# Fitting a Minibinder to a Clostridial Acetyltransferase

The surface covered by this 65-residue minibinder belonged to the [ribosomal protein bS18]-alanine N-acetyltransferase of Clostridia. It combined strands bearing hydrophobic and charged side chains, helices carrying glutamates, and loops with acidic and aromatic residues.

Target sequence: MEEVLIREGTESDAPEIARIEKLSFPTPWSEEMIVSEMKESLSSFFVASAQDKIIGYYGFLHILDELHILNVAVDPAFRQKGVGAKLIAHLIEKARALSACALTLEVRESNLPAIRLYEKFGFVLSGVRPHYYTDKENALIYWLEL

Starting binder sequence: MLTEKDKKALKELATELAYGGGKGEISPEEIIERFPEGMTNDSPEFIKAAEEIINYFKKRPYRKR

Structure prediction before any mutation:
Amino acid sequence: MEEVLIREGTESDAPEIARIEKLSFPTPWSEEMIVSEMKESLSSFFVASAQDKIIGYYGFLHILDELHILNVAVDPAFRQKGVGAKLIAHLIEKARALSACALTLEVRESNLPAIRLYEKFGFVLSGVRPHYYTDKENALIYWLEL
Amino acid sequence: MLTEKDKKALKELATELAYGGGKGEISPEEIIERFPEGMTNDSPEFIKAAEEIINYFKKRPYRKR
Repeated sequence: MEEVLIREGTESDAPEIARIEKLSFPTPWSEEMIVSEMKESLSSFFVASAQDKIIGYYGFLHILDELHILNVAVDPAFRQKGVGAKLIAHLIEKARALSACALTLEVRESNLPAIRLYEKFGFVLSGVRPHYYTDKENALIYWLEL
Repeated sequence: MLTEKDKKALKELATELAYGGGKGEISPEEIIERFPEGMTNDSPEFIKAAEEIINYFKKRPYRKR
């Protein structure tokens, strides 16, 4: 696999982020919603690229001493062991650089691959939000304390 | 300077605004009106943090994916 590089996302990355969104989620954010989110002072996005092609991304809100994860996704065509893990590792290092004390996320109860990956990095199940998603699937709430 | 009580109150505000009282049933205006811990703190840091949080969520009817 060619080298995967992770860098801060910009508005010019929004079309490729939207493309990956559509491949990854039942109710994806539109390109316009992604651009709007990138303009928010509380939010940050990072993109993973290989050979100048965007193949994954993550985003978070920085609220005081916590990062609230907005999304972590990898282009299905590039689902190789390690891209998702590289994104989460980079996110955790970013949280440390920002002096955050914790990260939190919600994940679909049915998304076992994501759950296994988060647990591998030390995220701990802390609760459930019943019928949280638009199709009424439950969300599992995970926390990682640093 | 933000106390630990201030930080907790601000994080609770963000959670309430993000989820509308846990099930999306409470408006952002109602959540802001119920935010009692903020009334006793007029420091610039507290007000700024509260305003950033309120402004972000009040204009963001985002749905989870």

All structures were predicted, and every verdict on binding was computed from them rather than measured.

At the start, the binder's first helix lay against target I63 through E66, its third helix met target E37, E40, L61 and I63, and its tail reached target E21, W29 and Y132. Each mutant was made from the best binder so far, called the template, and compared with it. Mutations always refer to the binder.

## 1. K11->H/K64->M

With K11->H/K64->M, predicted binding got worse. Binder K11, in helix 1, had formed a salt bridge with target D65 and rested against L64 and E66, while the tail's K64 had lain against target Y132 and Y133. The mutant could not be placed reliably. Losing positive charge beside an acidic loop was a plausible cause, although neither mutation was tested alone. The starting design remained the template.

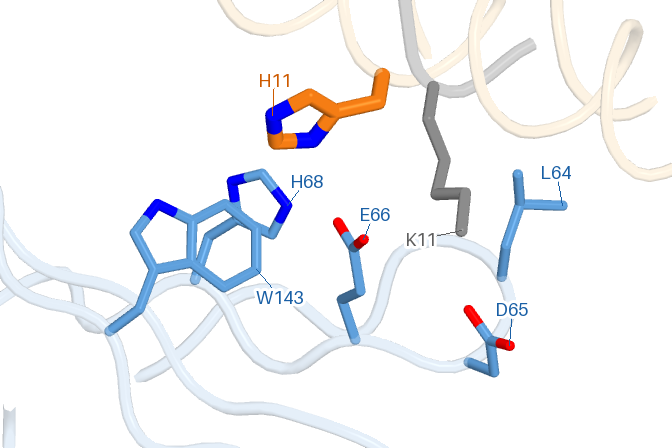
K11->H near target L64, D65 and E66, with the old side chain gray, the new one orange and target residues blue. These views use one predicted model apiece and draw its polar contacts as dashes; the description keeps to bonds found in a majority of the models.

## 2. R60->Y/R63->L

The R60->Y/R63->L mutant was judged about equal to the template in predicted binding. In the binder's tail, R60 had only grazed target S36, E37 and E40, whereas tyrosine packed against them and hydrogen-bonded to S36 and E40. However, binder position 63 lost its backbone hydrogen bond to target W29. Elsewhere, binder E52 gained contact with target L42, and binder F57 left target I63. Gains and losses may have cancelled, and neither mutation was kept.

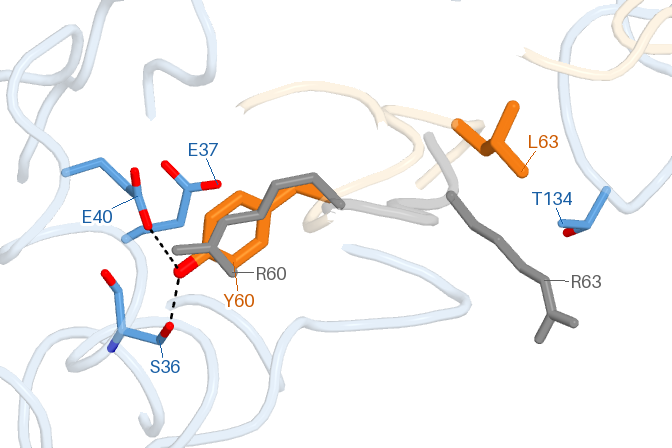
R60->Y/R63->L with target S36, E37, E40 and T134.

## 3. A14->M/A49->M

For A14->M/A49->M, the prediction was essentially no effect on binding. In helix 1, M14 kept alanine's contact with target I63 and also reached H68. In helix 3, M49 brushed target L64, where alanine had made no steady contact. The larger side chains apparently fitted without adding much, and the template stood.

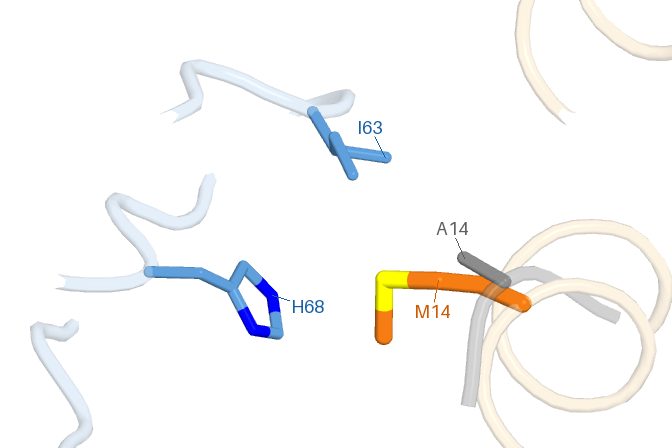
A14->M beside target I63 and H68.

## 4. L10->A

The call for L10->A was that predicted binding went down. Binder L10, in helix 1, had packed against target L64, and the mutant had no dependable docked position. Alanine was probably too short to preserve this hydrophobic contact between leucines, so L10 stayed.

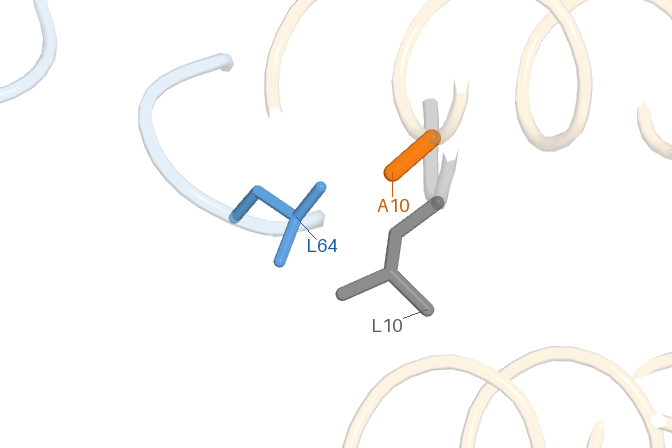
L10->A beside target L64.

## 5. F57->V

The F57->V mutant, set against the template, was a weaker predicted binder. Binder F57, in helix 3, had rested on target I63; with valine, the arrangement of the complex became uncertain. A small, branched side chain may have filled the space poorly or suited the helix less well. Phenylalanine was retained.

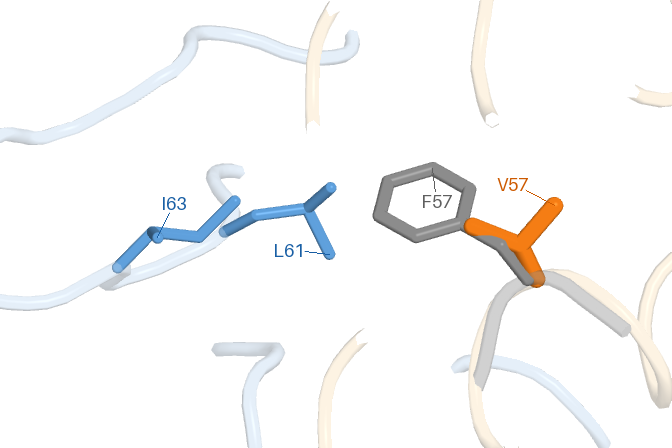
F57->V near target L61 and I63.

## 6. Y56->W

When it came to Y56->W, modelled binding got far worse. Binder Y56, in helix 3, had hydrogen-bonded to target E37 while packing against E37, E40 and L61. No trustworthy placement emerged for the mutant. Tryptophan is bulkier and lacks the hydroxyl, so an aromatic ring alone was apparently insufficient here. The mutation was discarded.

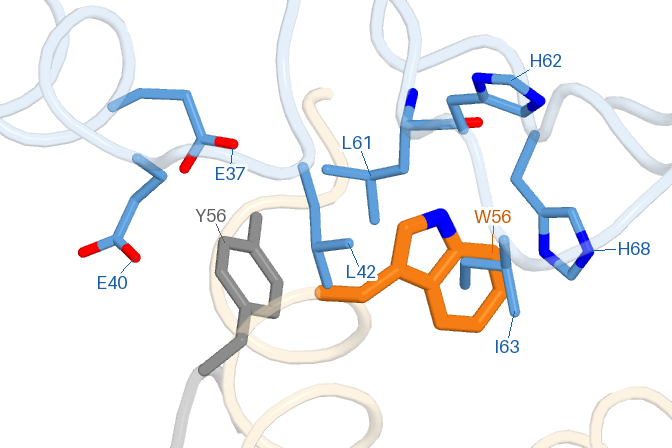
Y56->W, laid onto the template's pose, near target E37, E40, L42 and L61.

## 7. P36->K

The P36->K mutant was compared with the template, and its predicted binding was judged better. Neither residue at this helix 2 position made steady contact with the target. The only new interaction put binder E4 near the like-charged target D65, so the contacts did not explain the gain. Replacing proline might have helped the helix, or lysine might have complemented the acidic target from afar. This mutant became the template.

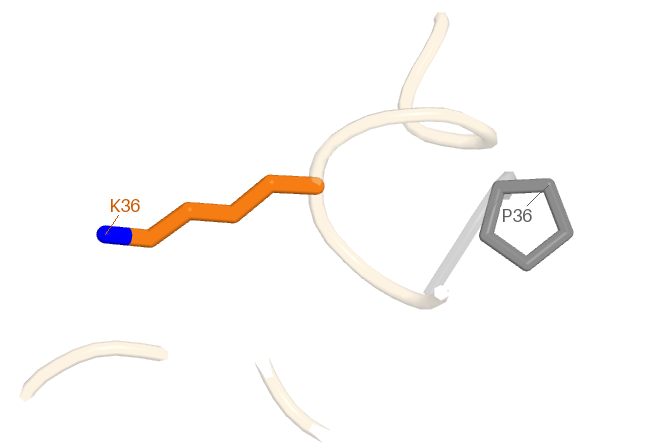
P36->K, with the old binder laid onto the new pose and no target residue near enough to draw.

## 8. G22->Q/R60->H

G22->Q/R60->H was predicted to enhance binding. Binder loop position 22 merely skimmed target R129 before and after. Binder R60 had brushed target Y132 in this template, whereas H60 settled against target S36, E37 and E40, hydrogen-bonding to the glutamates. Binder Y19 gained contact with target I141, binder E4 no longer sat near target D65, and binder F57 lost its packing on target I63.

A compact hydrogen-bond donor plausibly suited the acidic patch. Histidine's contribution was not isolated, however, and similar contacts from tyrosine had brought no net gain in mutant 2. Both mutations were carried forward.

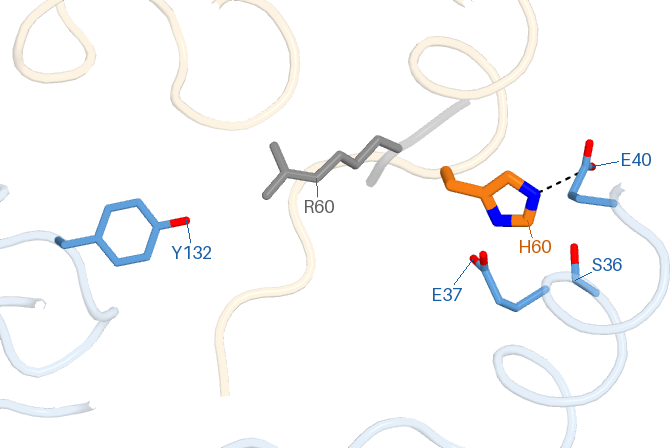
R60->H with target S36, E37, E40 and Y132.

## 9. K11->H/Y62->W

The computed verdict on K11->H/Y62->W was that binding fell sharply. Binder K11 had formed salt bridges with target D65 and E66, but histidine offered only a hydrogen bond to E66. In the tail, W62 lost tyrosine's faint contact with target Y132.

The binder shifted, and although its K7 now paired with target D65, its A14, Y19 and K64 lost interactions with target I63, I141 and Y132, respectively. Both mutants containing H11 had fared poorly, suggesting a need for lysine's charge and reach, though each carried another mutation. The template was unchanged.

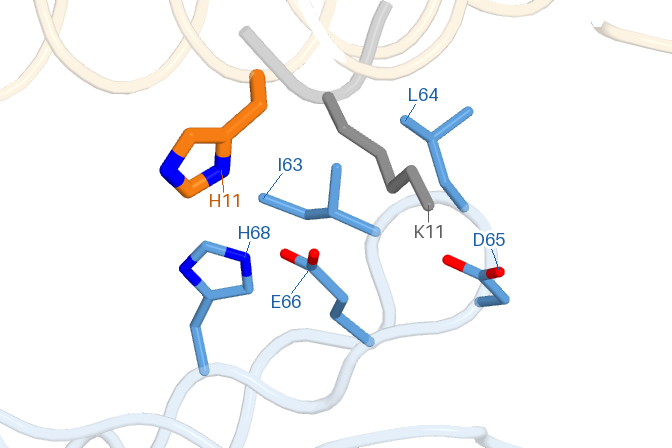
K11->H near target I63, L64, D65 and E66.

## 10. Y56->N

Set against the template, Y56->N was a far weaker binder in the model. Asparagine hydrogen-bonded to target E40 and still touched E40 and L42, but lost tyrosine's bond to target E37 and its packing on E37 and L61. Together with the tryptophan result, this suggested that the site needed both a ring of tyrosine's size and a hydroxyl at its tip. Binder Y56 stayed.

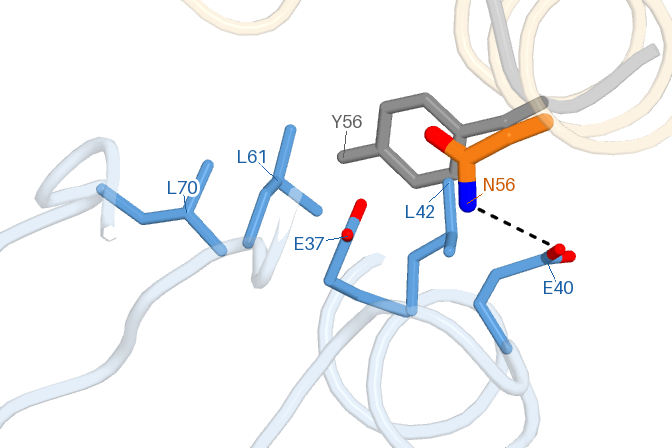
Y56->N among target E37, E40, L42 and L61.

## 11. R34->Q/K59->R

With R34->Q/K59->R, predicted binding stayed about where it was. Binder position 34, in helix 2, had no lasting target contact with either residue. In helix 3, R59 reproduced lysine's salt bridge to target E40, suggesting that either positive side chain could serve. The pair was not adopted.

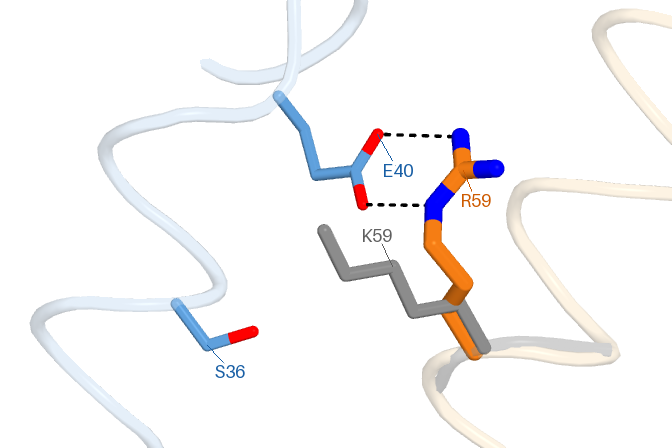
K59->R beside target S36 and E40.

## 12. K23->G/K59->R

The K23->G/K59->R mutant was assessed against the template, and its computed binding was better. Binder R59 again preserved the salt bridge to target E40. Binder loop position 23 traded a glancing contact with target R129 for one with P130. Elsewhere, binder Y19 gained packing on target T104 and a hydrogen bond to the backbone of target L105, while the backbone of binder R65 bonded to target T27.

Since K59->R had brought no gain in mutant 11, glycine was the likelier contributor, perhaps freeing the loop so that Y19 could seat more fully. Both mutations entered the template.

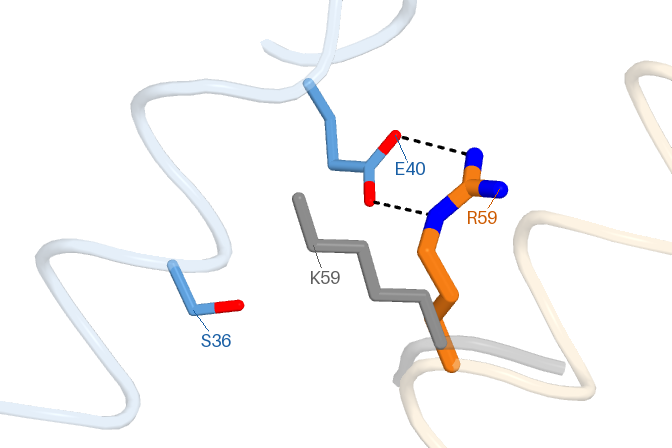
K59->R with target S36 and E40.

## 13. Y62->M/K64->R

Y62->M/K64->R was predicted to do little to binding. In the tail, Y62 had lightly touched target W29 and M33, while M62 made a backbone hydrogen bond to W29. Binder R64 matched lysine's packing on target Y132 and its bond to that residue's backbone. Binder R65 lost its bond to target T27. The exchange appeared roughly even, and the template was retained.

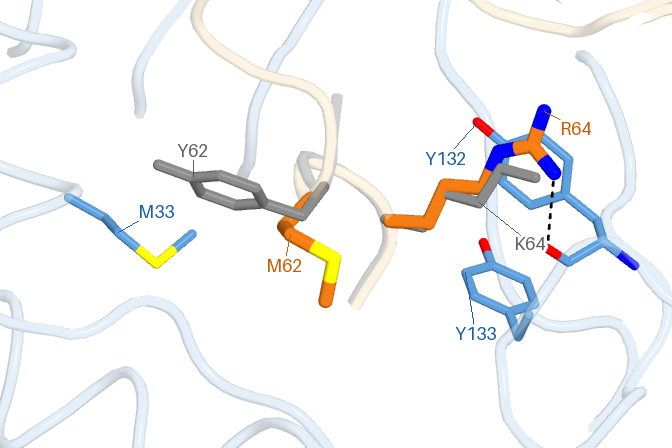
Y62->M/K64->R near target M33, Y132 and Y133.

## 14. T3->S

The call for T3->S was that expected binding was flat. Neither residue in the binder's opening loop engaged the target steadily. The backbone bond from binder R65 to target T27 disappeared again, suggesting that it mattered little. Threonine was kept.

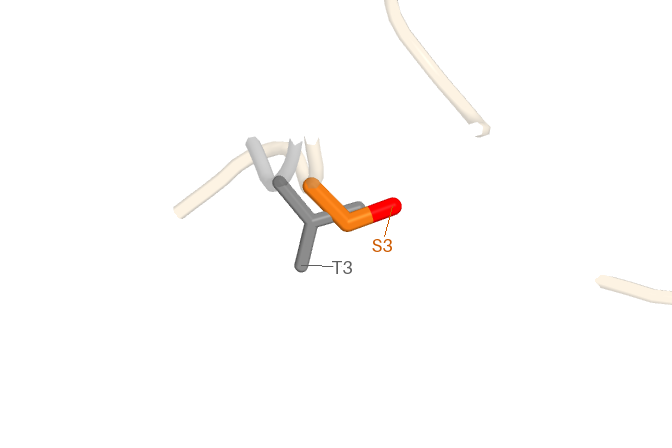
T3->S, with no target residue close enough to draw.

## 15. E52->Y/I53->R

The E52->Y/I53->R mutant, set against the template, was a far weaker predicted binder. In helix 3, E52 had hydrogen-bonded to target S41 and leaned on L42, while binder I53 had packed against target I63. The mutant found no convincing position on the target. Arginine may have forced a charge onto a hydrophobic patch, or tyrosine may have disrupted the neighbouring contacts; the effects could not be separated. Both mutations were dropped.

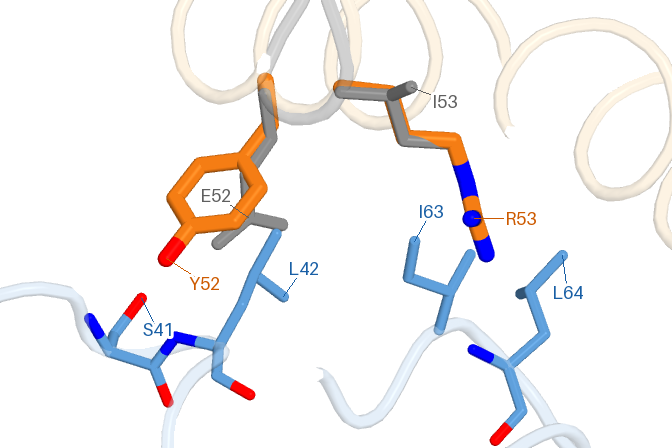
E52->Y/I53->R, laid onto the template's pose, near target S41, L42, I63 and L64.

## 16. A18->G/I26->L/Y62->Q

When it came to A18->G/I26->L/Y62->Q, predicted binding got better. In helix 1, G18 retained alanine's backbone hydrogen bond to target Y132, and binder loop position 26 still made no steady contact. Binder Q62 replaced tyrosine's light touch on target W29 and M33 with a backbone bond to W29. Binder R63 lost packing on target W29, and binder R65 lost its bond to target T27.

Methionine had made the same kind of bond to W29 without benefit in mutant 13, so the contacts left this gain unexplained. All three mutations were kept.

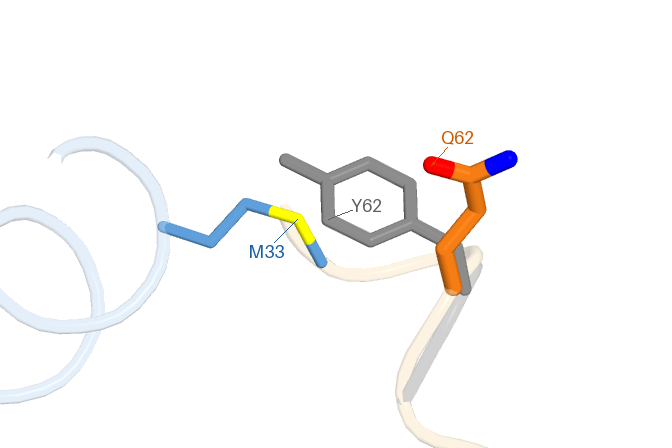
Y62->Q near target M33.

## What the target wanted from a binder

Mutant 16 was the best design overall, with far better predicted binding than the start and a confidently modelled interface. It carried A18->G/G22->Q/K23->G/I26->L/P36->K/K59->R/R60->H/Y62->Q.

Final binder sequence: MLTEKDKKALKELATELGYGGQGGELSPEEIIERFKEGMTNDSPEFIKAAEEIINYFKRHPQRKR

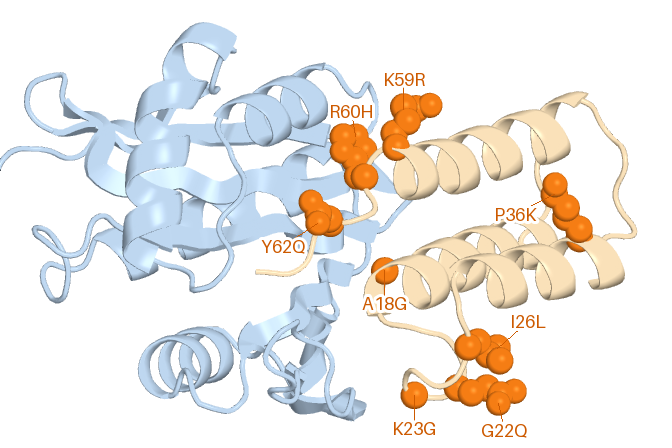
The final complex, with the target pale blue, the binder pale orange and side chains that differ from the start as orange spheres.

The predictions favored hydrophobic cover for target I63 and L64, supplied by binder L10, A14 and I53, and tyrosine at binder position 56 to span target E37 and L61. Around this center, they favored partners for the target's acids: lysine at binder position 11 for D65, a positive residue at 59 for E40, and histidine at 60 for E37 and E40.

Binder Y19 lay against target T104, L105, E106, R129 and I141, while binder R65 paired with target E21 beside F25 and W29, although neither was tested by mutation. Gains also accompanied lysine at binder position 36 and glycines at 18 and 23, while additional contacts did not always help.

The predictions argued against shrinking binder L10 or F57, even though F57 no longer packed on the target in the final model, and strongly against tryptophan or asparagine at 56. On the less direct evidence of paired mutations, they also disfavored histidine at 11 and the combination of tyrosine at 52 with arginine at 53.